Client: I want to understand the surface of TsaE, the tRNA threonylcarbamoyladenosine biosynthesis protein from Gammaproteobacteria, that a 94-residue minibinder covers. These are the sequences.
Target: MNQMTKILVNETETAAFATAFADAMHKNNGLAAKLYLYGNLGAGKTTFSRYFIQAFGMDGPVKSQTYTLIEPYEFEGFTLLHCDLYRLASPLEIYDLGLLEEESAMWLIEWPEKGEGVLPKSDLNLRLNRTGETLTLELEAVSALGEAILAEL
Starting binder: MSALVRFLRFLLRLLDGDDDDRFERFQRSRGFLQRLADWQIFRAERRLRRASGDEARRYAAELRAYRQIADRIENARDDADLDAFERFLRELRQ
What does the binder meet there?

Consultant: Two kinds of surface. One is acidic: target Glu93, Asp96, Glu101 and Glu102, on and just after a helix. The other is a greasier strand patch: Ile70, Pro72, Thr79 and Leu81, with Glu71 and Glu74 among them. The binder's first helix brings Arg6 and Phe10 to the acidic helix. Its second helix lays Phe32, Trp39 and Phe42 on the loops and strands, while Arg35, Arg43, Arg46 and Arg47 pair with acidic residues. Structures and outcomes alike are computed: every effect on binding we discuss is a model's estimate of the interface, not a laboratory measurement.

Client: Would the variant with arginine 13 to glutamine and arginine 46 to asparagine be a stronger or a weaker candidate for binding the target?

Consultant: Weaker, it seems, by the prediction, so the parent stays. In the parent, Arg46 forms a salt bridge with target Glu102, while Arg13 only grazes Asp96. Both replacements are polar but uncharged, so neither can form a salt bridge. That probably matters more at 46, though the pair was tested together. The model does not place either new side chain reliably.

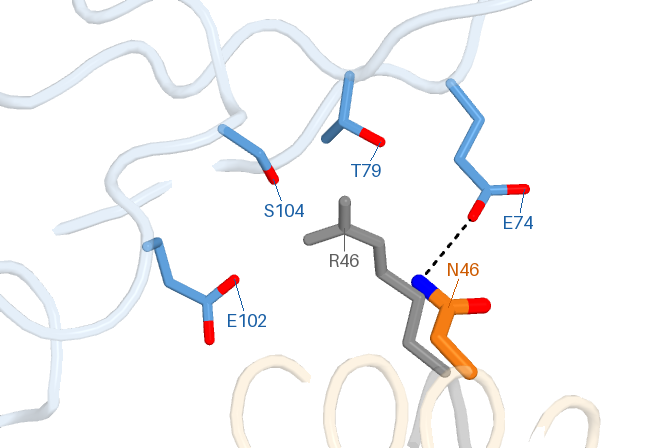
Arginine 46 to asparagine, with the old side chain in gray, the new one in orange and target residues Glu74, Thr79, Glu102 and Ser104 in blue. Here and below, any dashes link polar atoms that lie close in one sampled model; the text goes by what most predictions agree on, which may be fewer bonds.

Client: Weaker or stronger: the binder with phenylalanine 10 to alanine and arginine 43 to valine?

Consultant: Weaker, as modelled, and the parent is unchanged. Phe10 rests against target Asp96. Arg43 lies on Gly98 and bridges to both Glu101 and Glu102. Alanine gives up most of the side chain at 10, and valine gives up the charge at 43, which is probably a poor exchange beside two acids. The result cannot be divided between them, and the new contacts are uncertain.

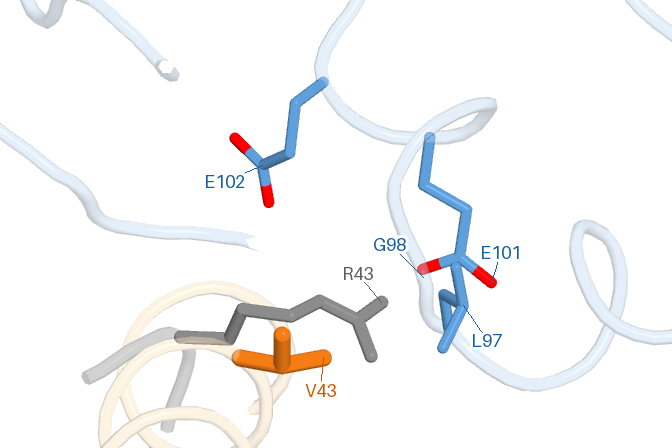
Arginine 43 to valine, beside target residues Leu97, Gly98, Glu101 and Glu102.

Client: Tell me what glycine 31 to glutamate with tryptophan 39 to phenylalanine does to affinity for the target.

Consultant: It raises it, by prediction, and this candidate becomes the parent. Glu31 now sits against target Tyr67, which glycine hardly reached. Phe39 keeps Ile70 and Leu81 and gains Gly98, but loses contacts with Pro72 and Glu102 and tryptophan's hydrogen bond to the backbone of Leu97. Arg43 also gains contact with Glu102. A smaller, wholly nonpolar ring may suit the greasy patch, but the contacts do not settle which replacement helps.

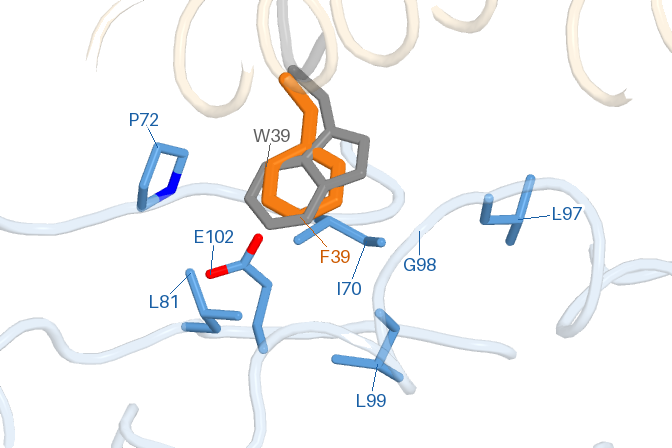
Tryptophan 39 to phenylalanine, over target residues Ile70, Pro72, Leu81, Leu97, Gly98, Leu99 and Glu102.

Client: On that new parent, could arginine 43 to asparagine alone boost the binder's affinity for the target?

Consultant: No, it is predicted to weaken binding, and by a large margin; the parent stays. Arg43 touches target Gly98 and Glu102 and bridges to Glu101 and Glu102. Asparagine is shorter and neutral, so it cannot replace those charge pairs, and its own position is not predicted with confidence. As a single replacement, this ties the loss directly to position 43.

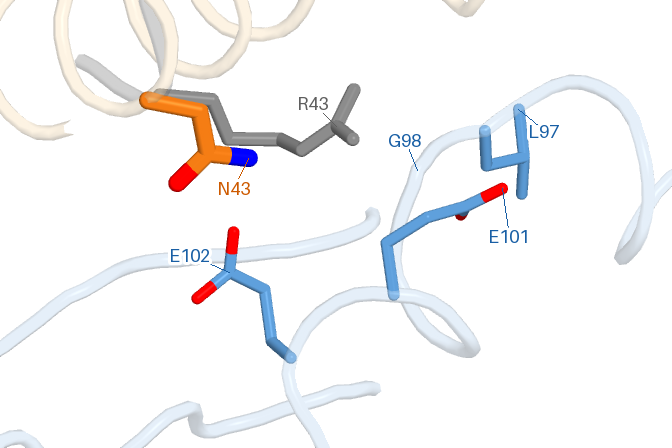
Arginine 43 to asparagine, near target residues Leu97, Gly98, Glu101 and Glu102.

Client: Would the variant with arginine 13 to isoleucine and arginine 43 to histidine be stronger or weaker?

Consultant: Much weaker, it seems from the modelling, so the parent is kept. Arg13 in this parent bridges to target Asp96, and Arg43 makes its usual pairs with Glu101 and Glu102. Isoleucine has no charge, and histidine is shorter than arginine and often neutral. Both swaps probably weaken the match to the acidic surface. Their shares cannot be separated, and neither new side chain has a dependable placement.

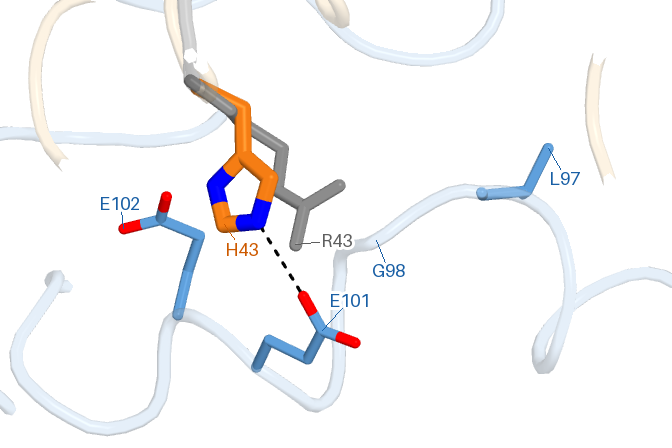
Arginine 43 to histidine, with target residues Leu97, Gly98, Glu101 and Glu102.

Client: Weaker or stronger: the binder with leucine 14 to arginine?

Consultant: Stronger, by a large predicted margin, and it becomes the parent. Leu14 had no lasting contact with the target. Arg14 forms a salt bridge with target Glu93 and its side chain hydrogen-bonds to the backbone of Arg87. A positive charge facing an acid is the likely reason. Elsewhere, Phe7 gains Leu97 and Phe32 gains Arg87, while Phe39 loses Gly98.

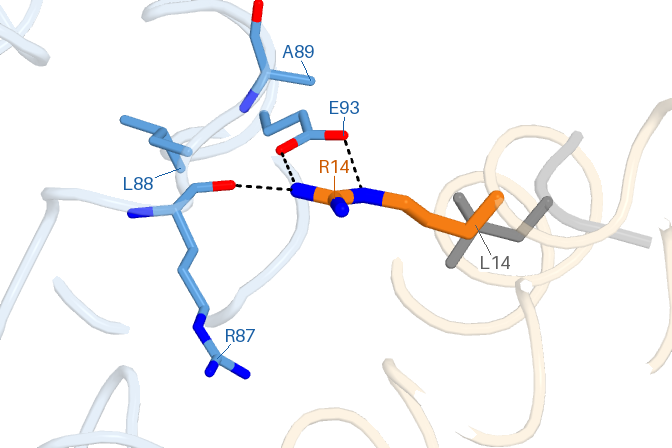
Leucine 14 to arginine, beside target residues Arg87, Leu88, Ala89 and Glu93.

Client: Tell me what phenylalanine 32 to leucine with phenylalanine 39 to leucine does to affinity.

Consultant: It lowers it sharply, in the prediction, so the parent stands. Phe32 touches target Leu69 and Arg87; Leu32 keeps only Arg87. Phe39 covers Ile70, Pro72 and Leu81; Leu39 loses Leu81. Leucine is still greasy but lacks the broad aromatic face, which may leave the patch less well covered. The two effects are not isolated.

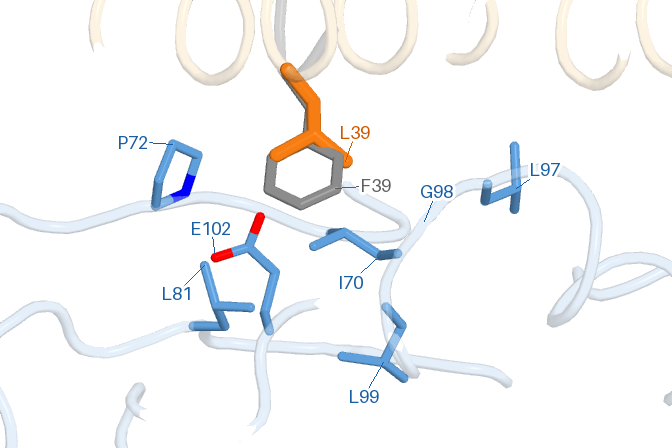
Phenylalanine 39 to leucine, over target residues Ile70, Pro72, Leu81, Leu97, Gly98, Leu99 and Glu102.

Client: Could arginine 14 to leucine, together with aspartate 71 to tyrosine, boost binding?

Consultant: No, the model expects binding to drop, again by a lot, and the parent remains. Leu14 loses the salt bridge to target Glu93 and the hydrogen bond to the Arg87 backbone. Residue 71, on the third helix, touches nothing lasting on the target before or after. Losing the charge at 14 is therefore the likelier cause, though tyrosine 71 is not cleared. Phe7 also loses Leu97, Glu31 loses Tyr67 and Phe32 loses Arg87.

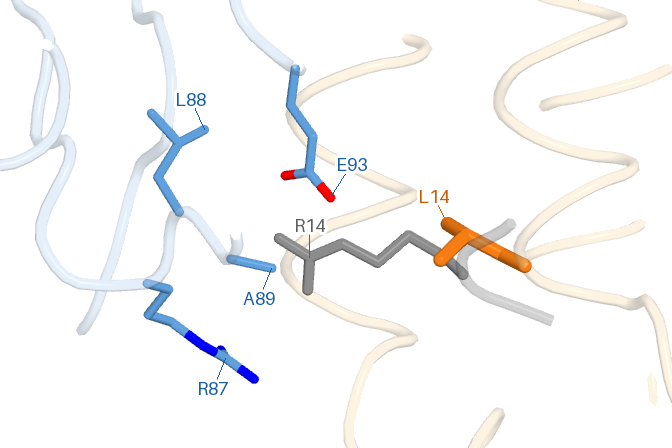
Arginine 14 to leucine, with target residues Arg87, Leu88, Ala89 and Glu93.

Client: Would arginine 6 to methionine plus phenylalanine 42 to glycine make a stronger or a weaker candidate?

Consultant: Far weaker, it seems from the model; no change of parent. Arg6 bridges to target Glu101, lies against Asp96 and hydrogen-bonds to the backbone of Tyr95. Phe42 covers Pro72, Glu74 and Thr79. Methionine cannot supply the charge, and glycine has no side chain to cover anything. Either loss could hurt, and the model gives no reliable new contacts to weigh them.

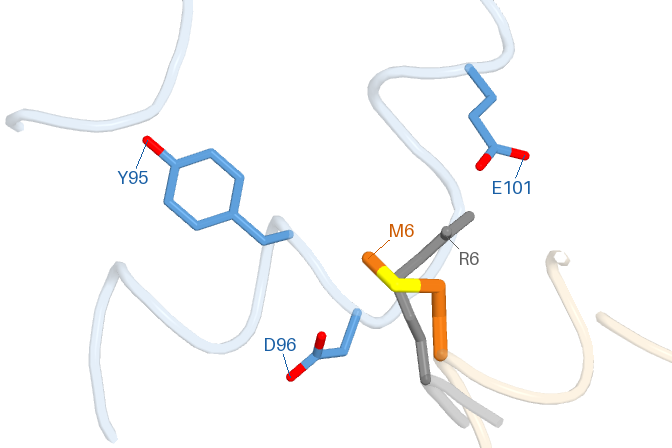
Arginine 6 to methionine, near target residues Tyr95, Asp96 and Glu101.

Client: Weaker or stronger: the binder with phenylalanine 32 to histidine and phenylalanine 39 to isoleucine?

Consultant: Much weaker, by prediction, so the parent holds. Phe32 again starts on target Leu69 and Arg87, and Phe39 on Ile70, Pro72 and Leu81. Histidine is more polar than phenylalanine, and isoleucine is greasy but not aromatic. Both may be poorer partners for these surfaces. The replacements arrive together, and where they settle is unclear.

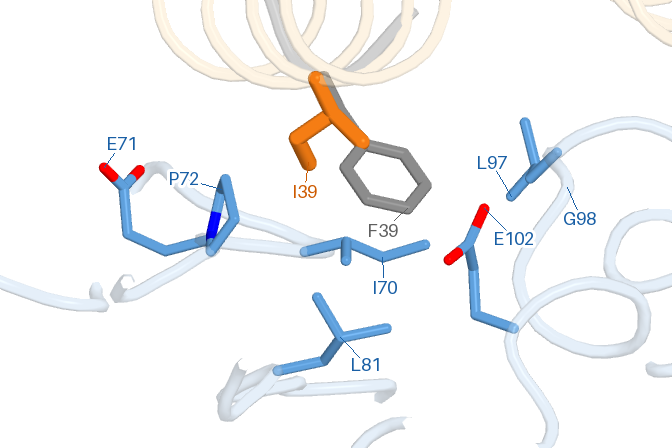
Phenylalanine 39 to isoleucine, laid onto the earlier design's pose, with target residues Ile70, Glu71, Pro72, Leu81, Leu97, Gly98 and Glu102.

Client: Tell me what arginine 47 to tryptophan does to affinity.

Consultant: It leaves it about unchanged, as computed, and the parent is retained. Arg47 forms a salt bridge with target Glu102, whereas Trp47 only brushes that residue. Arg43 also pairs with Glu102 in the parent, so the charge at 47 may be partly redundant.

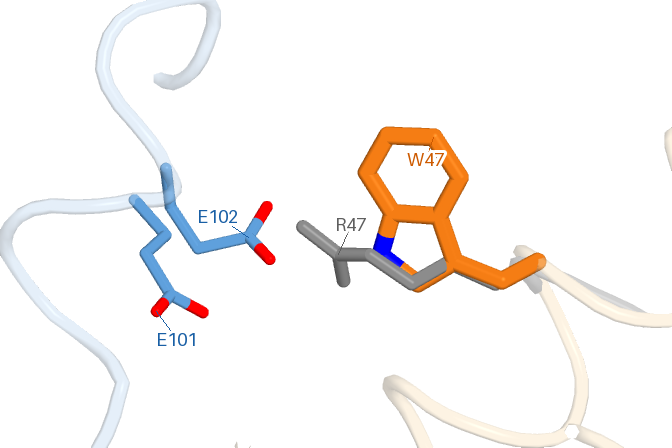
Arginine 47 to tryptophan, beside target residues Glu101 and Glu102.

Client: Could arginine 6 to lysine with glutamate 31 to alanine boost binding?

Consultant: No, binding is predicted to stay about level, and the parent is kept. Lys6 holds the salt bridge with target Glu101 and the contact with Asp96, losing only the hydrogen bond to the Tyr95 backbone. Ala31 still touches Tyr67. Keeping the positive charge at 6 may be what preserves the predicted binding, even as Phe7 loses Leu97.

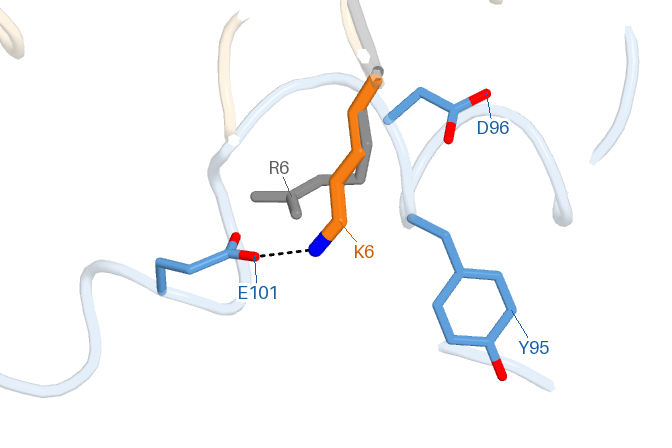
Arginine 6 to lysine, with target residues Tyr95, Asp96 and Glu101.

Client: Would arginine 13 to glutamine with glutamate 31 to leucine be stronger or weaker?

Consultant: Neither; the prediction makes it roughly equivalent, so the parent stays. Gln13 gives up the salt bridge with target Asp96 and keeps only a slight contact. Leu31 still rests on Tyr67, as glutamate did. Position 31 seems to need contact more than charge, and the charge at 13 looks dispensable here, unless one effect masks the other.

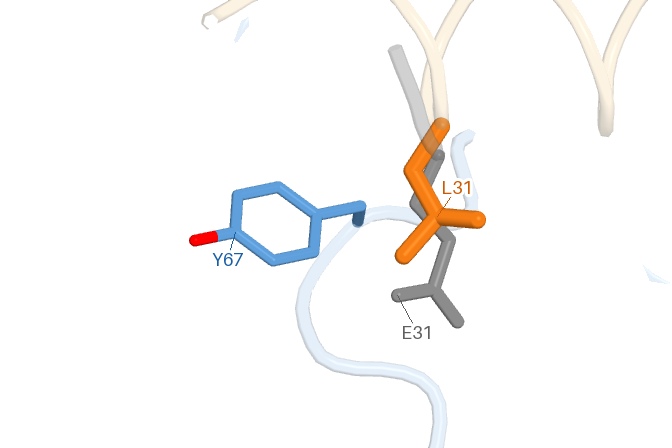
Glutamate 31 to leucine, against target residue Tyr67.

Client: Weaker or stronger: the binder with phenylalanine 32 to methionine and phenylalanine 42 to tryptophan?

Consultant: Stronger, by prediction, and it becomes the parent. Met32 keeps both target contacts, Leu69 and Arg87. Trp42 keeps Pro72, Glu74 and Thr79, adds Leu81, and gains a hydrogen bond to Glu74. Tryptophan's larger, partly polar ring plausibly suits this mixed spot, but the gain belongs to the pair. It comes despite Phe7 losing Leu97 and Arg49 losing its salt bridge with Glu74.

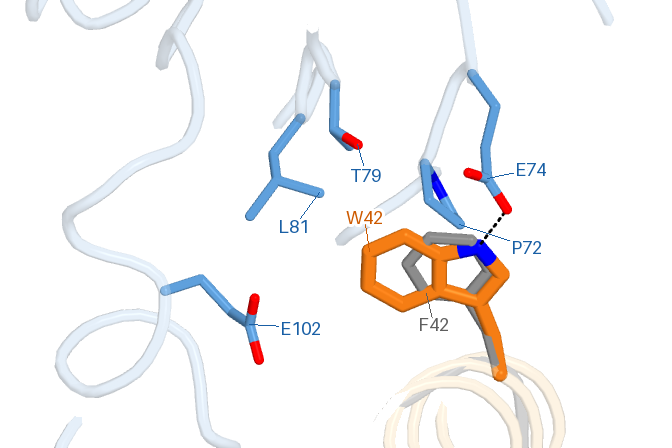
Phenylalanine 42 to tryptophan, over target residues Pro72, Glu74, Thr79, Leu81 and Glu102.

Client: Tell me what arginine 9 to phenylalanine with arginine 35 to valine does to affinity on this parent.

Consultant: It lowers it greatly, in the model, and the parent stays. Arg9 bridges to target Asp96; Phe9 has no lasting contact. Arg35 bridges to Glu71; Val35 touches Leu69 instead. Two charge pairs vanish, the likely reason, though their shares are unknown. Arg6 also loses Asp96, Phe10 loses Leu97, and Arg14 loses its hydrogen bond to the Arg87 backbone.

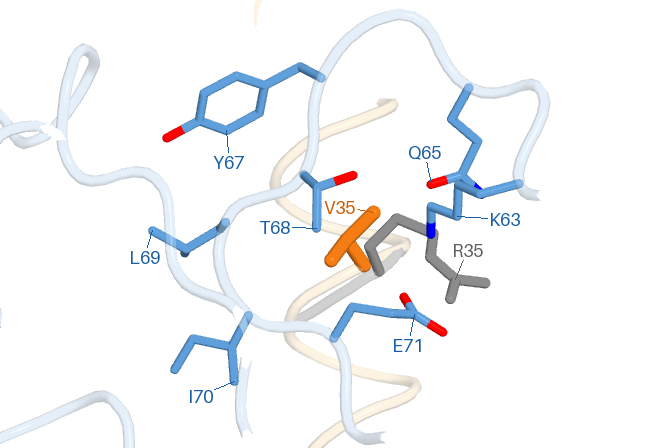
Arginine 35 to valine, with target residues Lys63, Gln65, Tyr67, Thr68, Leu69, Ile70 and Glu71.

Client: So which design is the overall best?

Consultant: The current parent, predicted to be far stronger than the start. It carries leucine 14 to arginine, glycine 31 to glutamate, phenylalanine 32 to methionine, tryptophan 39 to phenylalanine and phenylalanine 42 to tryptophan.
Final binder: MSALVRFLRFLLRRLDGDDDDRFERFQRSREMLQRLADFQIWRAERRLRRASGDEARRYAAELRAYRQIADRIENARDDADLDAFERFLRELRQ

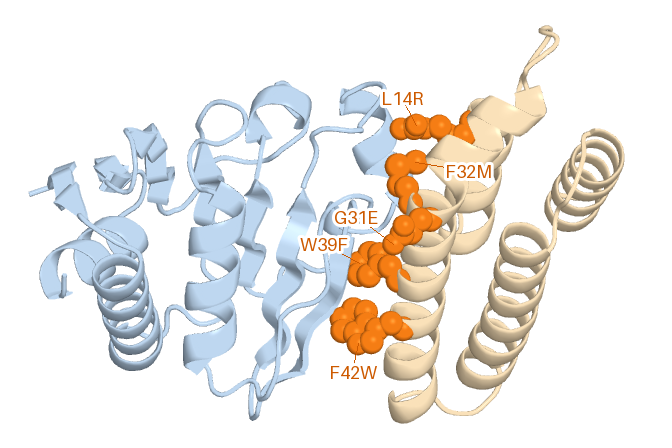
The whole final complex, target in pale blue and binder in pale orange, with the side chains that differ from the start as orange spheres.

Client: What does this target want from a binder?

Consultant: The predictions favor positive charge along the acidic helix and broad, greasy side chains on the strand patch. The clearest cases are arginine 43, facing Glu101 and Glu102, and arginine 14, facing Glu93. At 43, valine, asparagine and histidine all fare worse, and asparagine does so alone. At 6, lysine seems an acceptable substitute for arginine; methionine appears in a much weaker pair. Arginines 9, 35 and 46 probably help, but each was tested only alongside another replacement.

On the patch, phenylalanine is favored at 39 over leucine or isoleucine, and tryptophan at 42, with glycine there best avoided. Position 32 seems to want a side chain that reaches both Leu69 and Arg87, as methionine does. These three rest on paired replacements, so they are leanings rather than proof.

Not every contact deserves protection. In the predictions, position 47 tolerates tryptophan, position 31 accepts glutamate, alanine or leucine against Tyr67, and glutamine at 13 can be neutral. The thing to avoid is giving up charge opposite the target's acids where no neighbor is likely to cover the loss.